Scientist: The starting design is a 64-residue minibinder against a bacterial protein containing a bifunctional deaminase-reductase C-terminal domain.

Target: MHPDARRARGPLAHLDLVLARQLRDRPAAQVRVPGSGGPDQPSLSTPAPLLEAFEVLHEAEGLPSYLLPFELERIYAGIGFGPSALYSNFVSSIDGVVTLGEGTSAGSVISGKYPADRFLMALLRACADAVLLGAGTLRATPGHLWTPAHVFPQHAEGFAGLRRSLGRNPEPRLVVITARGEIDASHVAIQHGALIFTTRRGAEACRPLVPASCEVVVTGEGGREGEEVDLTAMIHELRNRKLGVLLTEGGPHLIGELIDRGLLDEAFLTVSPVVAGRADERRLGMVEGVELLPKRGVWSRLLSARRHGDYLFLRYGLRA

Starting binder: MEEIEKELKEKFEYLLENKKKYKSYSEKYKEYMDYLGGYFKYFKENNKEAYELFKKLWEETERR

The two are predicted to dock like this:
């Protein structure tokens, strides 16, 4: 163990001396720098607090890891995926509540909009070639864009840098899954542009309504008579389009179908330190529309566990 | 500015040379990153030239 790690005495202490001298030469009452006329002079401004780094409680060996811009590395070192991966991200209360009712975007209420959770949400979007949603999730979140900058603008530059270094598009591609083609064409994310995976009947319903910025793709060739989207075929089509790293933020029925077909590789879960409770109502889970236990359990492996404040951030690998 | 560049290069190279010893999730790695993070934030708010230099040097060092 290097003795200066706890006190920053070795190489780190030298930078302190250099920077301390430069800070001393720029007091608020100092001589004006020619051409600087803006507010960048006042060292007296109250800087926004740094988002603290996540505390690693457990990290499995051999996980893929990207080269991150400095600020992302400082906050959440050790994130990456192979070239073909499908992962989810959800937040839950300590008593297992993941939704507060139909048509309500409960995630921000349950998470309390905690900065570390929003940061991780943005980071996971920045890692992804595409973000996959059910049409219900789209309807429940009017005005939302599934980009890193939308949820955590403070580090938008870092997320953009990560995407450039990975050779990814400036924004992840939005993918909407809808069997019936029931799409709110006025939604800002649809106007922005999306890949819409649907059935033949769904395409008939939505193709006249969506803007030219959207592309409607019918899946289920060779079998499904337009009753449901063929998720296996969808993932193959996305990979053919060079969209191999895929994030889904739900909804719970999409997650259930992905797990039932063995398509979901990893699950990220934030545990918010709130007790949400529900009175006299059935609680909807993160995974709906399938019954796995007791007949066919999908057991998982803990890949990462991190703490930030009173929040836990879990990452599980799923076994088919 | 030359002095800041020299110091940043030394700090980043120190981290790179000790990457195995200071695994990215170790307390020691976190300590070094938090220390540099304070100056990264300071530069972002008060010294745009140093801020851009910091980002450039980090990227160059990390790619090795």
């Amino acid at each position: 163990m290097h003795p200066d790690a706890r006190r920053a005495r070795g190489p780190l202490a030298h930078l302190d001396l250099v920077l301390a001298r430069q800070l001393r030469d720029r007091p608020a009452a100092q001589v004006r720098v020619p051409g600087s006329g803006g507010p960048d002079q006042p060292s007296l401004s109250t800087p926004a607090p740094l988002l603290e780094a996540f505390e690693v409680l457990h990290e499995a060996e051999g996980l893929p890891s990207y080269l991150l811009p400095f600020e992302l590395e400082r906050i959440y070192a050790g994130i990456g995926f192979g070239p073909s991966a499908l992962y989810s991200n959800f937040v839950s209360s300590i008593d297992g509540v993941v939704t507060l009712g139909e048509g309500t975007s409960a995630g921000s209420v349950i998470s309390g909009k905690y900065p570390a959770d929003r940061f991780l949400m943005a980071l996971l979007r920045a890692c992804a070639d595409a973000v996959l949603l059910g049409a219900g999730t789209l309807r429940a979140t009017p005005g939302h864009l599934w980009t890193p900058a939308h949820v955590f603008p403070q580090h938008a530059e870092g997320f953009a840098g990560l995407r450039r270094s990975l050779g990814r598009n400036p924004e992840p591609r939005l993918v909407v899954i809808t069997a019936r083609g029931e799409i709110d064409a006025s939604h800002v994310a649809i106007q922005h542009g999306a890949l819409i995976f649907t059935t033949r009947r769904g395409a008939e319903a939505c193709r006249p309504l969506v803007p030219a910025s959207c592309e409607v793709v019918v899946t289920g060739e060779g079998g499904r008579e337009g009753e449901e989207v063929d998720l296996t075929a969808m993932i193959h089509e996305l990979r053919n389009r060079k969209l191999g790293v895929l994030l889904t933020e739900g909804g719970p029925h999409l997650i259930g179908e992905l797990i039932d077909r063995g398509l979901l590789d990893e699950a990220f879960l934030t545990v918010s330190p709130v007790v949400a409770g529900r009175a006299d109502e059935r609680r909807l889970g993160m995974v709906e529309g399938v019954e796995l236990l007791p007949k066919r359990g999908v057991w998982s492996r803990l890949l990462s566990a991190r703490r930030h404040g009173d929040y836990l951030f879990l990452r599980y690998g799923l076994r088919a | 500015m030359e002095e800041i560049e020299k110091e940043l290069k030394e700090k980043f190279e120190y981290l790179l040379e000790n990457k195995k010893k200071y695994k990215s999730y170790s307390e020691k790695y976190k300590e070094y990153m938090d220390y540099l993070g304070g100056y990264f934030k300071y530069f972002k708010e008060n010294n745009k030239e140093a801020y851009e230099l910091f980002k450039k040097l980090w990227e160059e060092t990390e790619r090795r």

How does it sit?

Colleague: The structures and their effects on binding are all computed, not measured. The middle of the binder's three helices lays Met33, Leu36 and Phe40 against target Phe70, which Phe54 and Trp58 reach from the third helix. Binder Tyr39 meets another patch, around target Leu15 and Leu19. Each mutant is compared with the template, the best design so far.

Scientist: What does arginine in place of Lys28 do?

Colleague: It brings a large predicted loss. Lys28, on the middle helix, touches target His2, while the mutant cannot be placed with confidence. The charge is unchanged, so arginine's broader tip may be responsible.

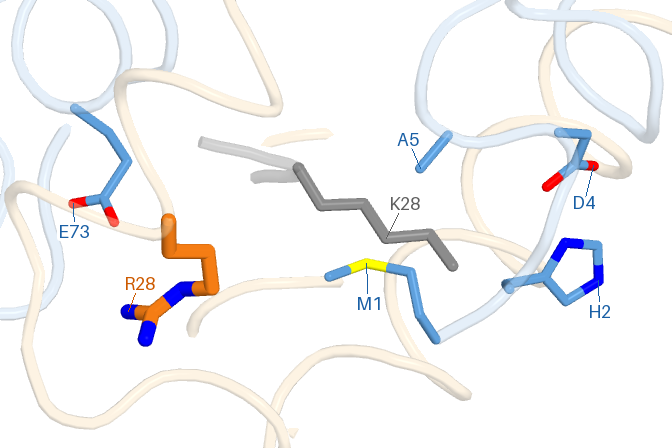
Arginine (orange) in place of Lys28 (gray), overlaid on the template's pose near target His2 and Glu73 (blue). The close-ups each come from a single predicted structure, whose polar contacts are dashed; the description keeps to bonds found in a majority of the models.

Scientist: And methionine in place of Glu62?

Colleague: A predicted gain, and this becomes the template. On the third helix, Glu62 touches target Leu67 and hydrogen-bonds to the Leu68 backbone, but lies near target Glu73. Methionine keeps only the Leu67 contact, in a shifted pose. Relief from charge repulsion probably outweighs the missing bond.

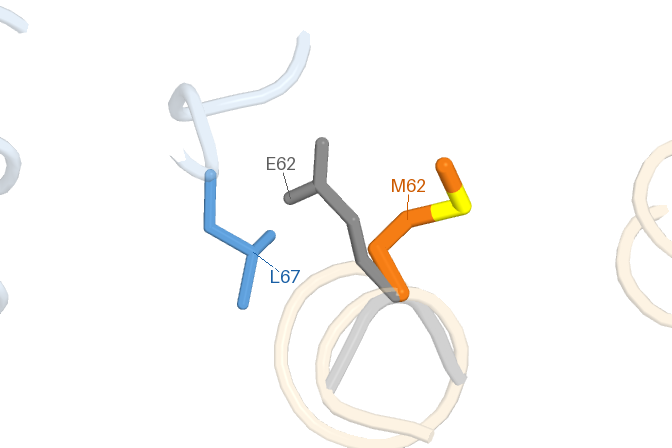
Methionine in place of Glu62 beside target Leu67, with the old binder overlaid on the new pose.

Scientist: What about leucine in place of Tyr42, with asparagine in place of Tyr51?

Colleague: The predicted loss is large. The binder sits differently, with middle-helix position 42 moving from target Leu15 to Leu19. On the third helix, the shorter asparagine lacks tyrosine's hydrogen bond to target Glu157. Either mutation could be to blame.

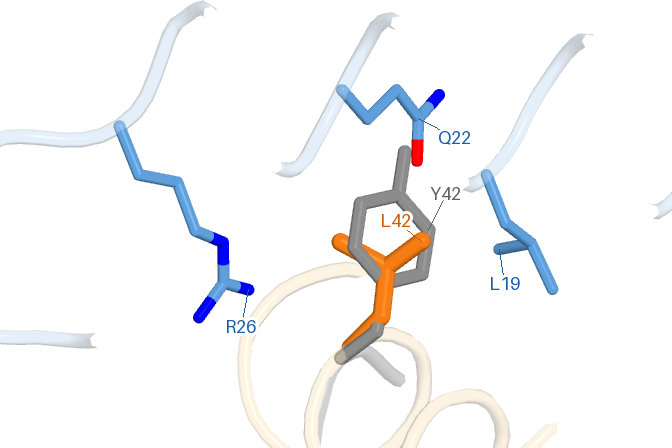
Leucine in place of Tyr42 near target Leu19 and Gln22, with the old binder overlaid on the new pose.

Scientist: Asparagine in place of Glu52?

Colleague: The prediction is essentially unchanged, so the template stays. This removes a third-helix negative charge near target Glu157, but the pose shifts and asparagine finds no lasting partner. That repulsion apparently costs little.

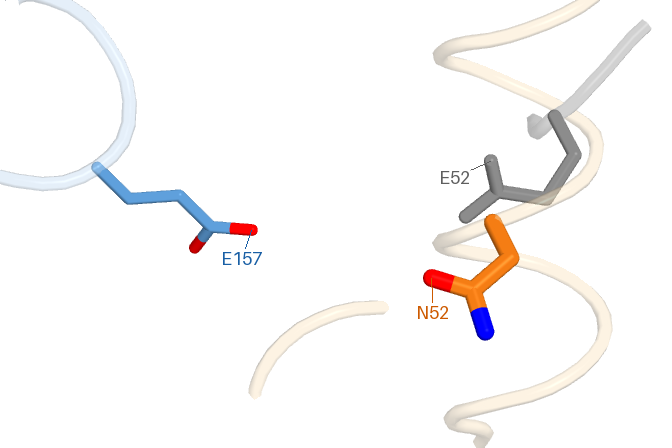
Asparagine in place of Glu52 near target Glu157.

Scientist: How about arginine in place of Lys28 together with tyrosine in place of Glu31?

Colleague: That pair gives a large predicted loss. In this template, Lys28 has no stable contact and its helix neighbour Glu31 only grazes target Leu23. The mutant has no reliable pose. Arginine is suspect from its earlier result, but tyrosine's share is unknown.

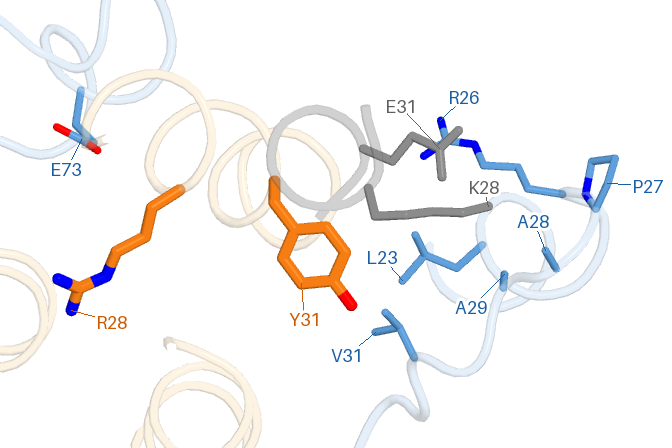
Arginine in place of Lys28 and tyrosine in place of Glu31, overlaid on the template's pose near target Leu23 and Glu73.

Scientist: Tyrosine in place of Met33?

Colleague: A large loss is predicted. Met33 nestles against target Phe70, Glu73 and Arg74. Tyrosine leaves Phe70 and hydrogen-bonds to Glu73, while binder Tyr29 loses its own bond to that glutamate. A flexible, nonpolar chain seems to fit here better than a rigid ring with a polar tip.

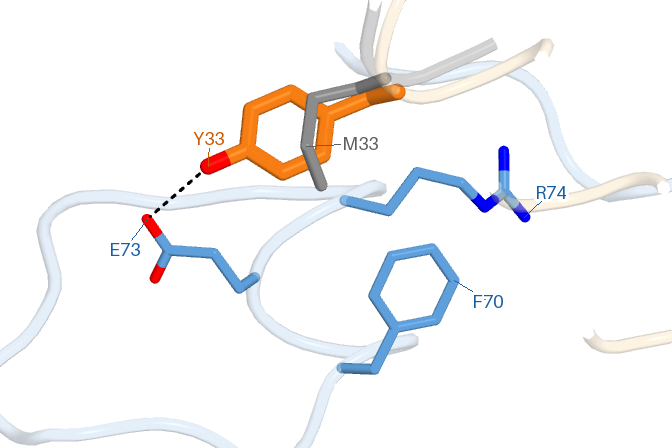
Tyrosine in place of Met33 beside target Phe70, Glu73 and Arg74.

Scientist: What happens with methionine in place of Tyr14?

Colleague: It comes out as a predicted loss. Tyr14, on the first helix, has no steady partner, whereas methionine reaches target Pro3. The pose shifts and adds other packing too, but binder Asp34 loses its salt bridge to target Arg74, and contacts with target Leu50 and Ala53 go. The exchange looks unfavorable overall.

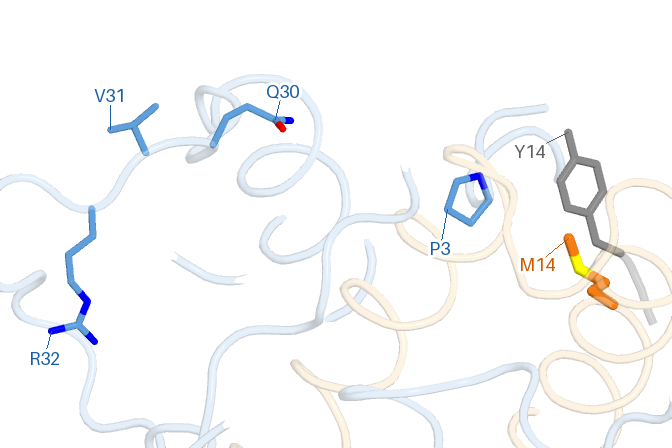
Methionine in place of Tyr14 near target Pro3 and Val31.

Scientist: And phenylalanine in place of Met33?

Colleague: Also a predicted loss, though milder than with tyrosine. The ring retains target Phe70, Glu73 and Arg74, but the pose shifts and binder Phe43 leaves target Leu12. Binder Tyr29 again loses its bond to target Glu73, suggesting that either ring disturbs the surrounding fit.

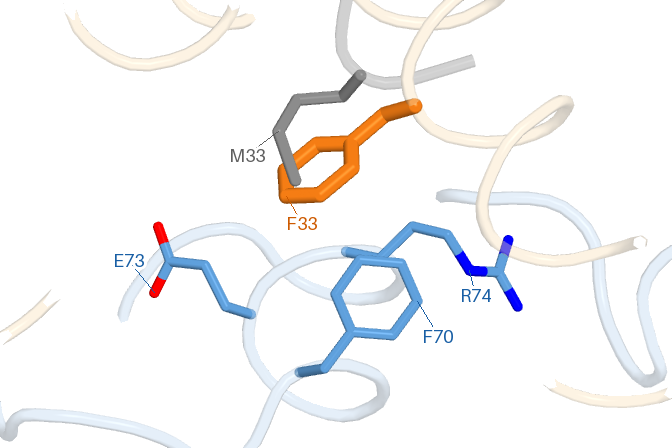
Phenylalanine in place of Met33 beside target Phe70, Glu73 and Arg74.

Scientist: Leucine in place of Glu45, plus tyrosine in place of Lys55?

Colleague: Together they cause a large predicted loss. Glu45, on the middle helix, has no regular contact in the template, but Lys55 on the third forms a salt bridge with target Glu157. Removing that charge is a plausible cause, though the mutations are not separated and the mutant's placement is uncertain.

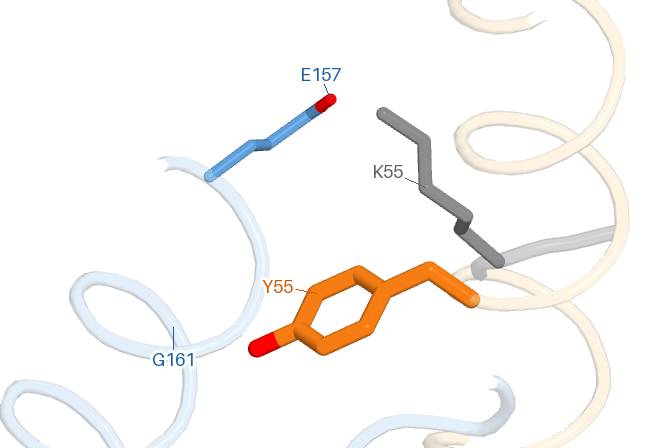
Tyrosine in place of Lys55, overlaid on the template's pose near target Glu157 and Gly161.

Scientist: What of phenylalanine in place of Tyr39?

Colleague: It is predicted to be neutral, and Tyr39 stays. Both rings lie against target Leu12, Leu15, Asp16 and Leu19, but only tyrosine hydrogen-bonds to Asp16. Covering the leucines appears to matter more than the hydroxyl does.

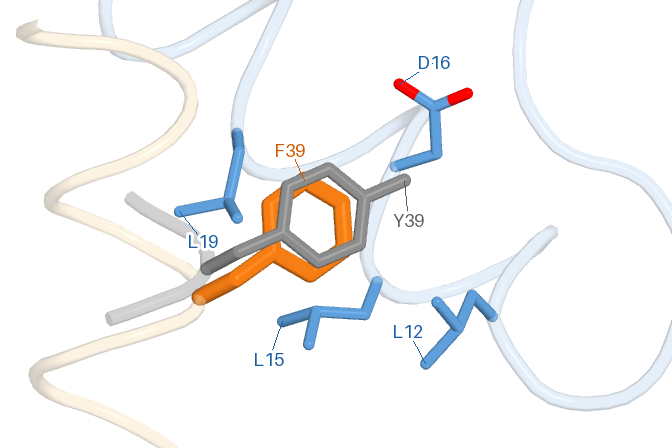
Phenylalanine in place of Tyr39 among target Leu12, Leu15, Asp16 and Leu19.

Scientist: Arginine in place of Glu45, with leucine in place of Met62?

Colleague: This mutant shows a large predicted loss. Position 45 still lacks a partner, and leucine touches target Leu68 as well as Leu67. The pose shifts, taking binder Ile4 off target Leu12. These contacts neither explain the size of the loss nor single out a mutation.

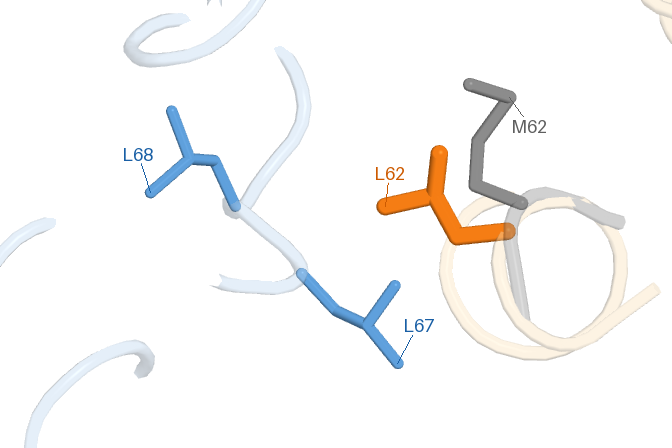
Leucine in place of Met62 beside target Leu67 and Leu68.

Scientist: How does phenylalanine in place of Lys11 fare alongside arginine in place of Lys55?

Colleague: The result is a predicted loss. On the first helix, position 11 trades a salt bridge with target Asp16 for packing against Pro11, Leu12 and Leu15. Position 55 loses its bridge to target Glu157 and lies near the like-charged target Arg164. The shifted middle helix also sheds some leucine contacts. Both broken bridges may contribute.

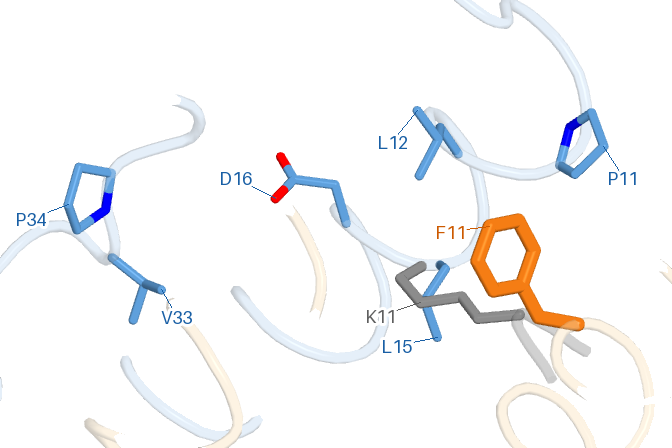
Phenylalanine in place of Lys11 near target Pro11, Leu12, Leu15 and Asp16.

Scientist: Tryptophan in place of Tyr32?

Colleague: Neither gain nor loss is predicted, so it is not kept. Neither ring holds a target contact from this middle-helix position. Binder Glu45 picks up target Pro47, to no evident benefit.

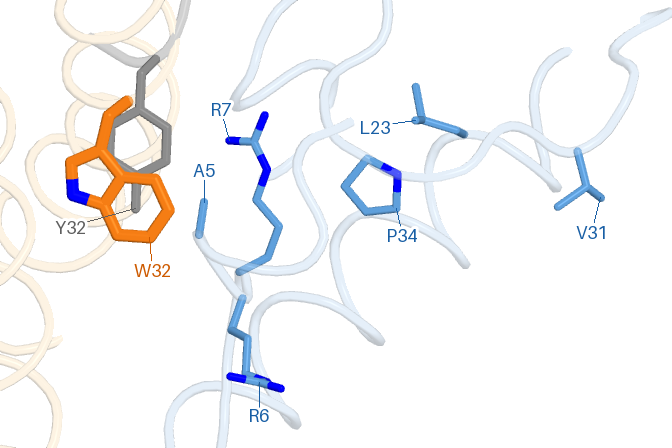
Tryptophan in place of Tyr32, with target Ala5, Arg6 and Leu23.

Scientist: And glutamate in place of Lys41?

Colleague: That yields a predicted gain and a new template. Both side chains touch target Leu50 from the middle helix. As the pose shifts, binder Glu10 forms a salt bridge with target Arg9, and binder Tyr14 and Tyr32 reach target Ala5 and Met1, respectively. The charge reversal may act indirectly, through how the binder settles.

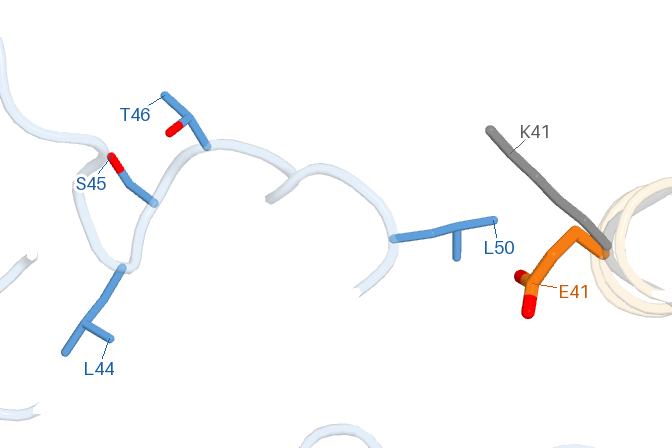
Glutamate in place of Lys41 near target Thr46 and Leu50.

Scientist: Proline in place of Phe54?

Colleague: There is a large predicted loss. Phe54 rests against target Phe70, and the mutant has no dependable pose. Proline removes the aromatic ring and cannot donate a backbone hydrogen bond, so it probably harms both the packing and the third helix.

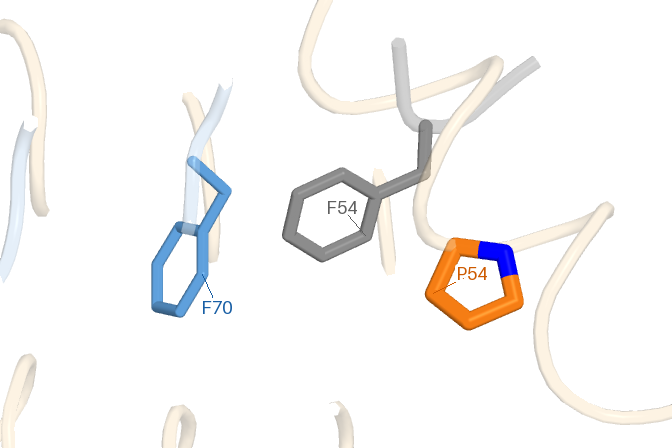
Proline in place of Phe54 beside target Phe70.

Scientist: What about leucine in place of Phe12?

Colleague: The prediction stays about level, and Phe12 remains. Neither residue engages the target from this first-helix position, which may explain the tolerance.

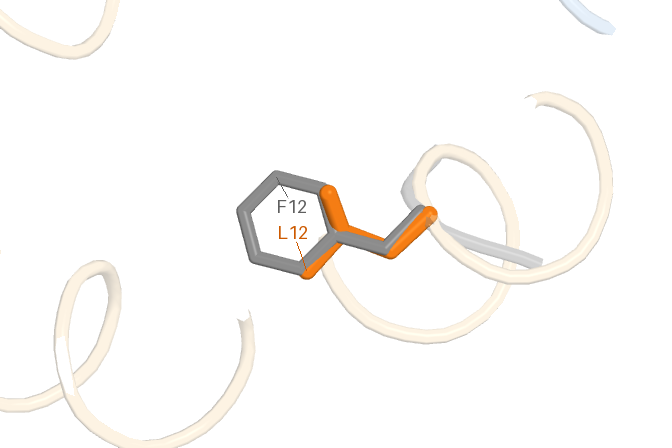
Leucine in place of Phe12, with no target residue close enough to draw.

Scientist: Isoleucine in place of Asn18, with glycine in place of Lys23?

Colleague: The pair gives a predicted gain, and both are kept. Neither position has a lasting target contact before or after, and the bridge from binder Glu10 to target Arg9 disappears, along with contacts to target Met1 and Arg6. The interface therefore doesn't explain the gain. Isoleucine might steady the first helix, or glycine ease the following loop, but neither can be credited alone.

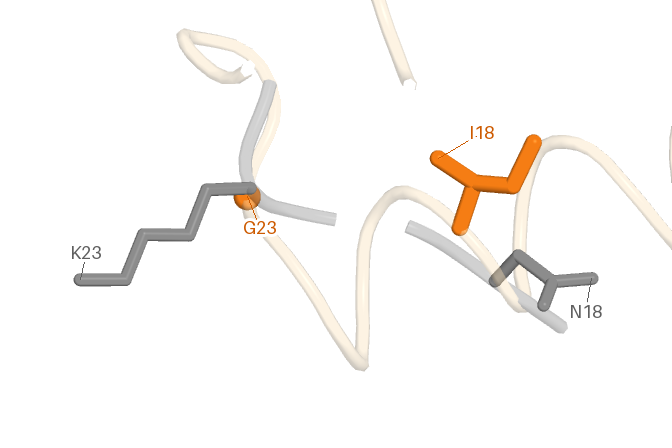
Isoleucine in place of Asn18 and glycine in place of Lys23, with no target residue close enough to draw.

Scientist: Which design is best overall?

Colleague: That last mutant, carrying Ile18, Gly23, Glu41 and Met62. It shows a large predicted gain over the start, with a confidently modelled interface.

Final binder: MEEIEKELKEKFEYLLEIKKKYGSYSEKYKEYMDYLGGYFEYFKENNKEAYELFKKLWEETMRR

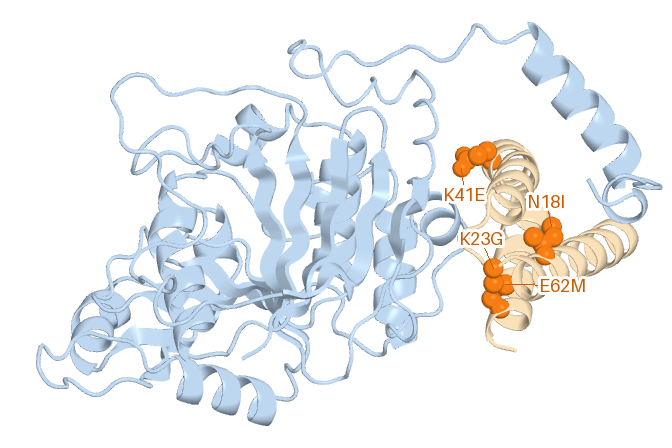
The final complex, with the target pale blue, the binder pale orange and side chains that differ from the start as orange spheres.

Scientist: So what does this target want from a binder?

Colleague: The predictions favor a hydrophobic cluster around target Phe70, made of binder Met33, Leu36, Phe40, Phe54 and Trp58, with flexible methionine at 33. Binder Tyr39, Tyr42 and Phe43 cover the patch around target Leu15, and position 39 does about as well without its hydroxyl. Polar links surround this packing: binder Tyr29 to target Glu73, binder Asp34 to target Arg74, and binder Tyr51 and Lys55 to target Glu157.

They also favor methionine over glutamate at binder position 62, glutamate over lysine at 41, and Ile18 with Gly23 away from the interface. They disfavor arginine at 28, aromatic rings at 33, methionine at 14 and proline at 54, and they caution against extra packing that comes at the cost of existing salt bridges.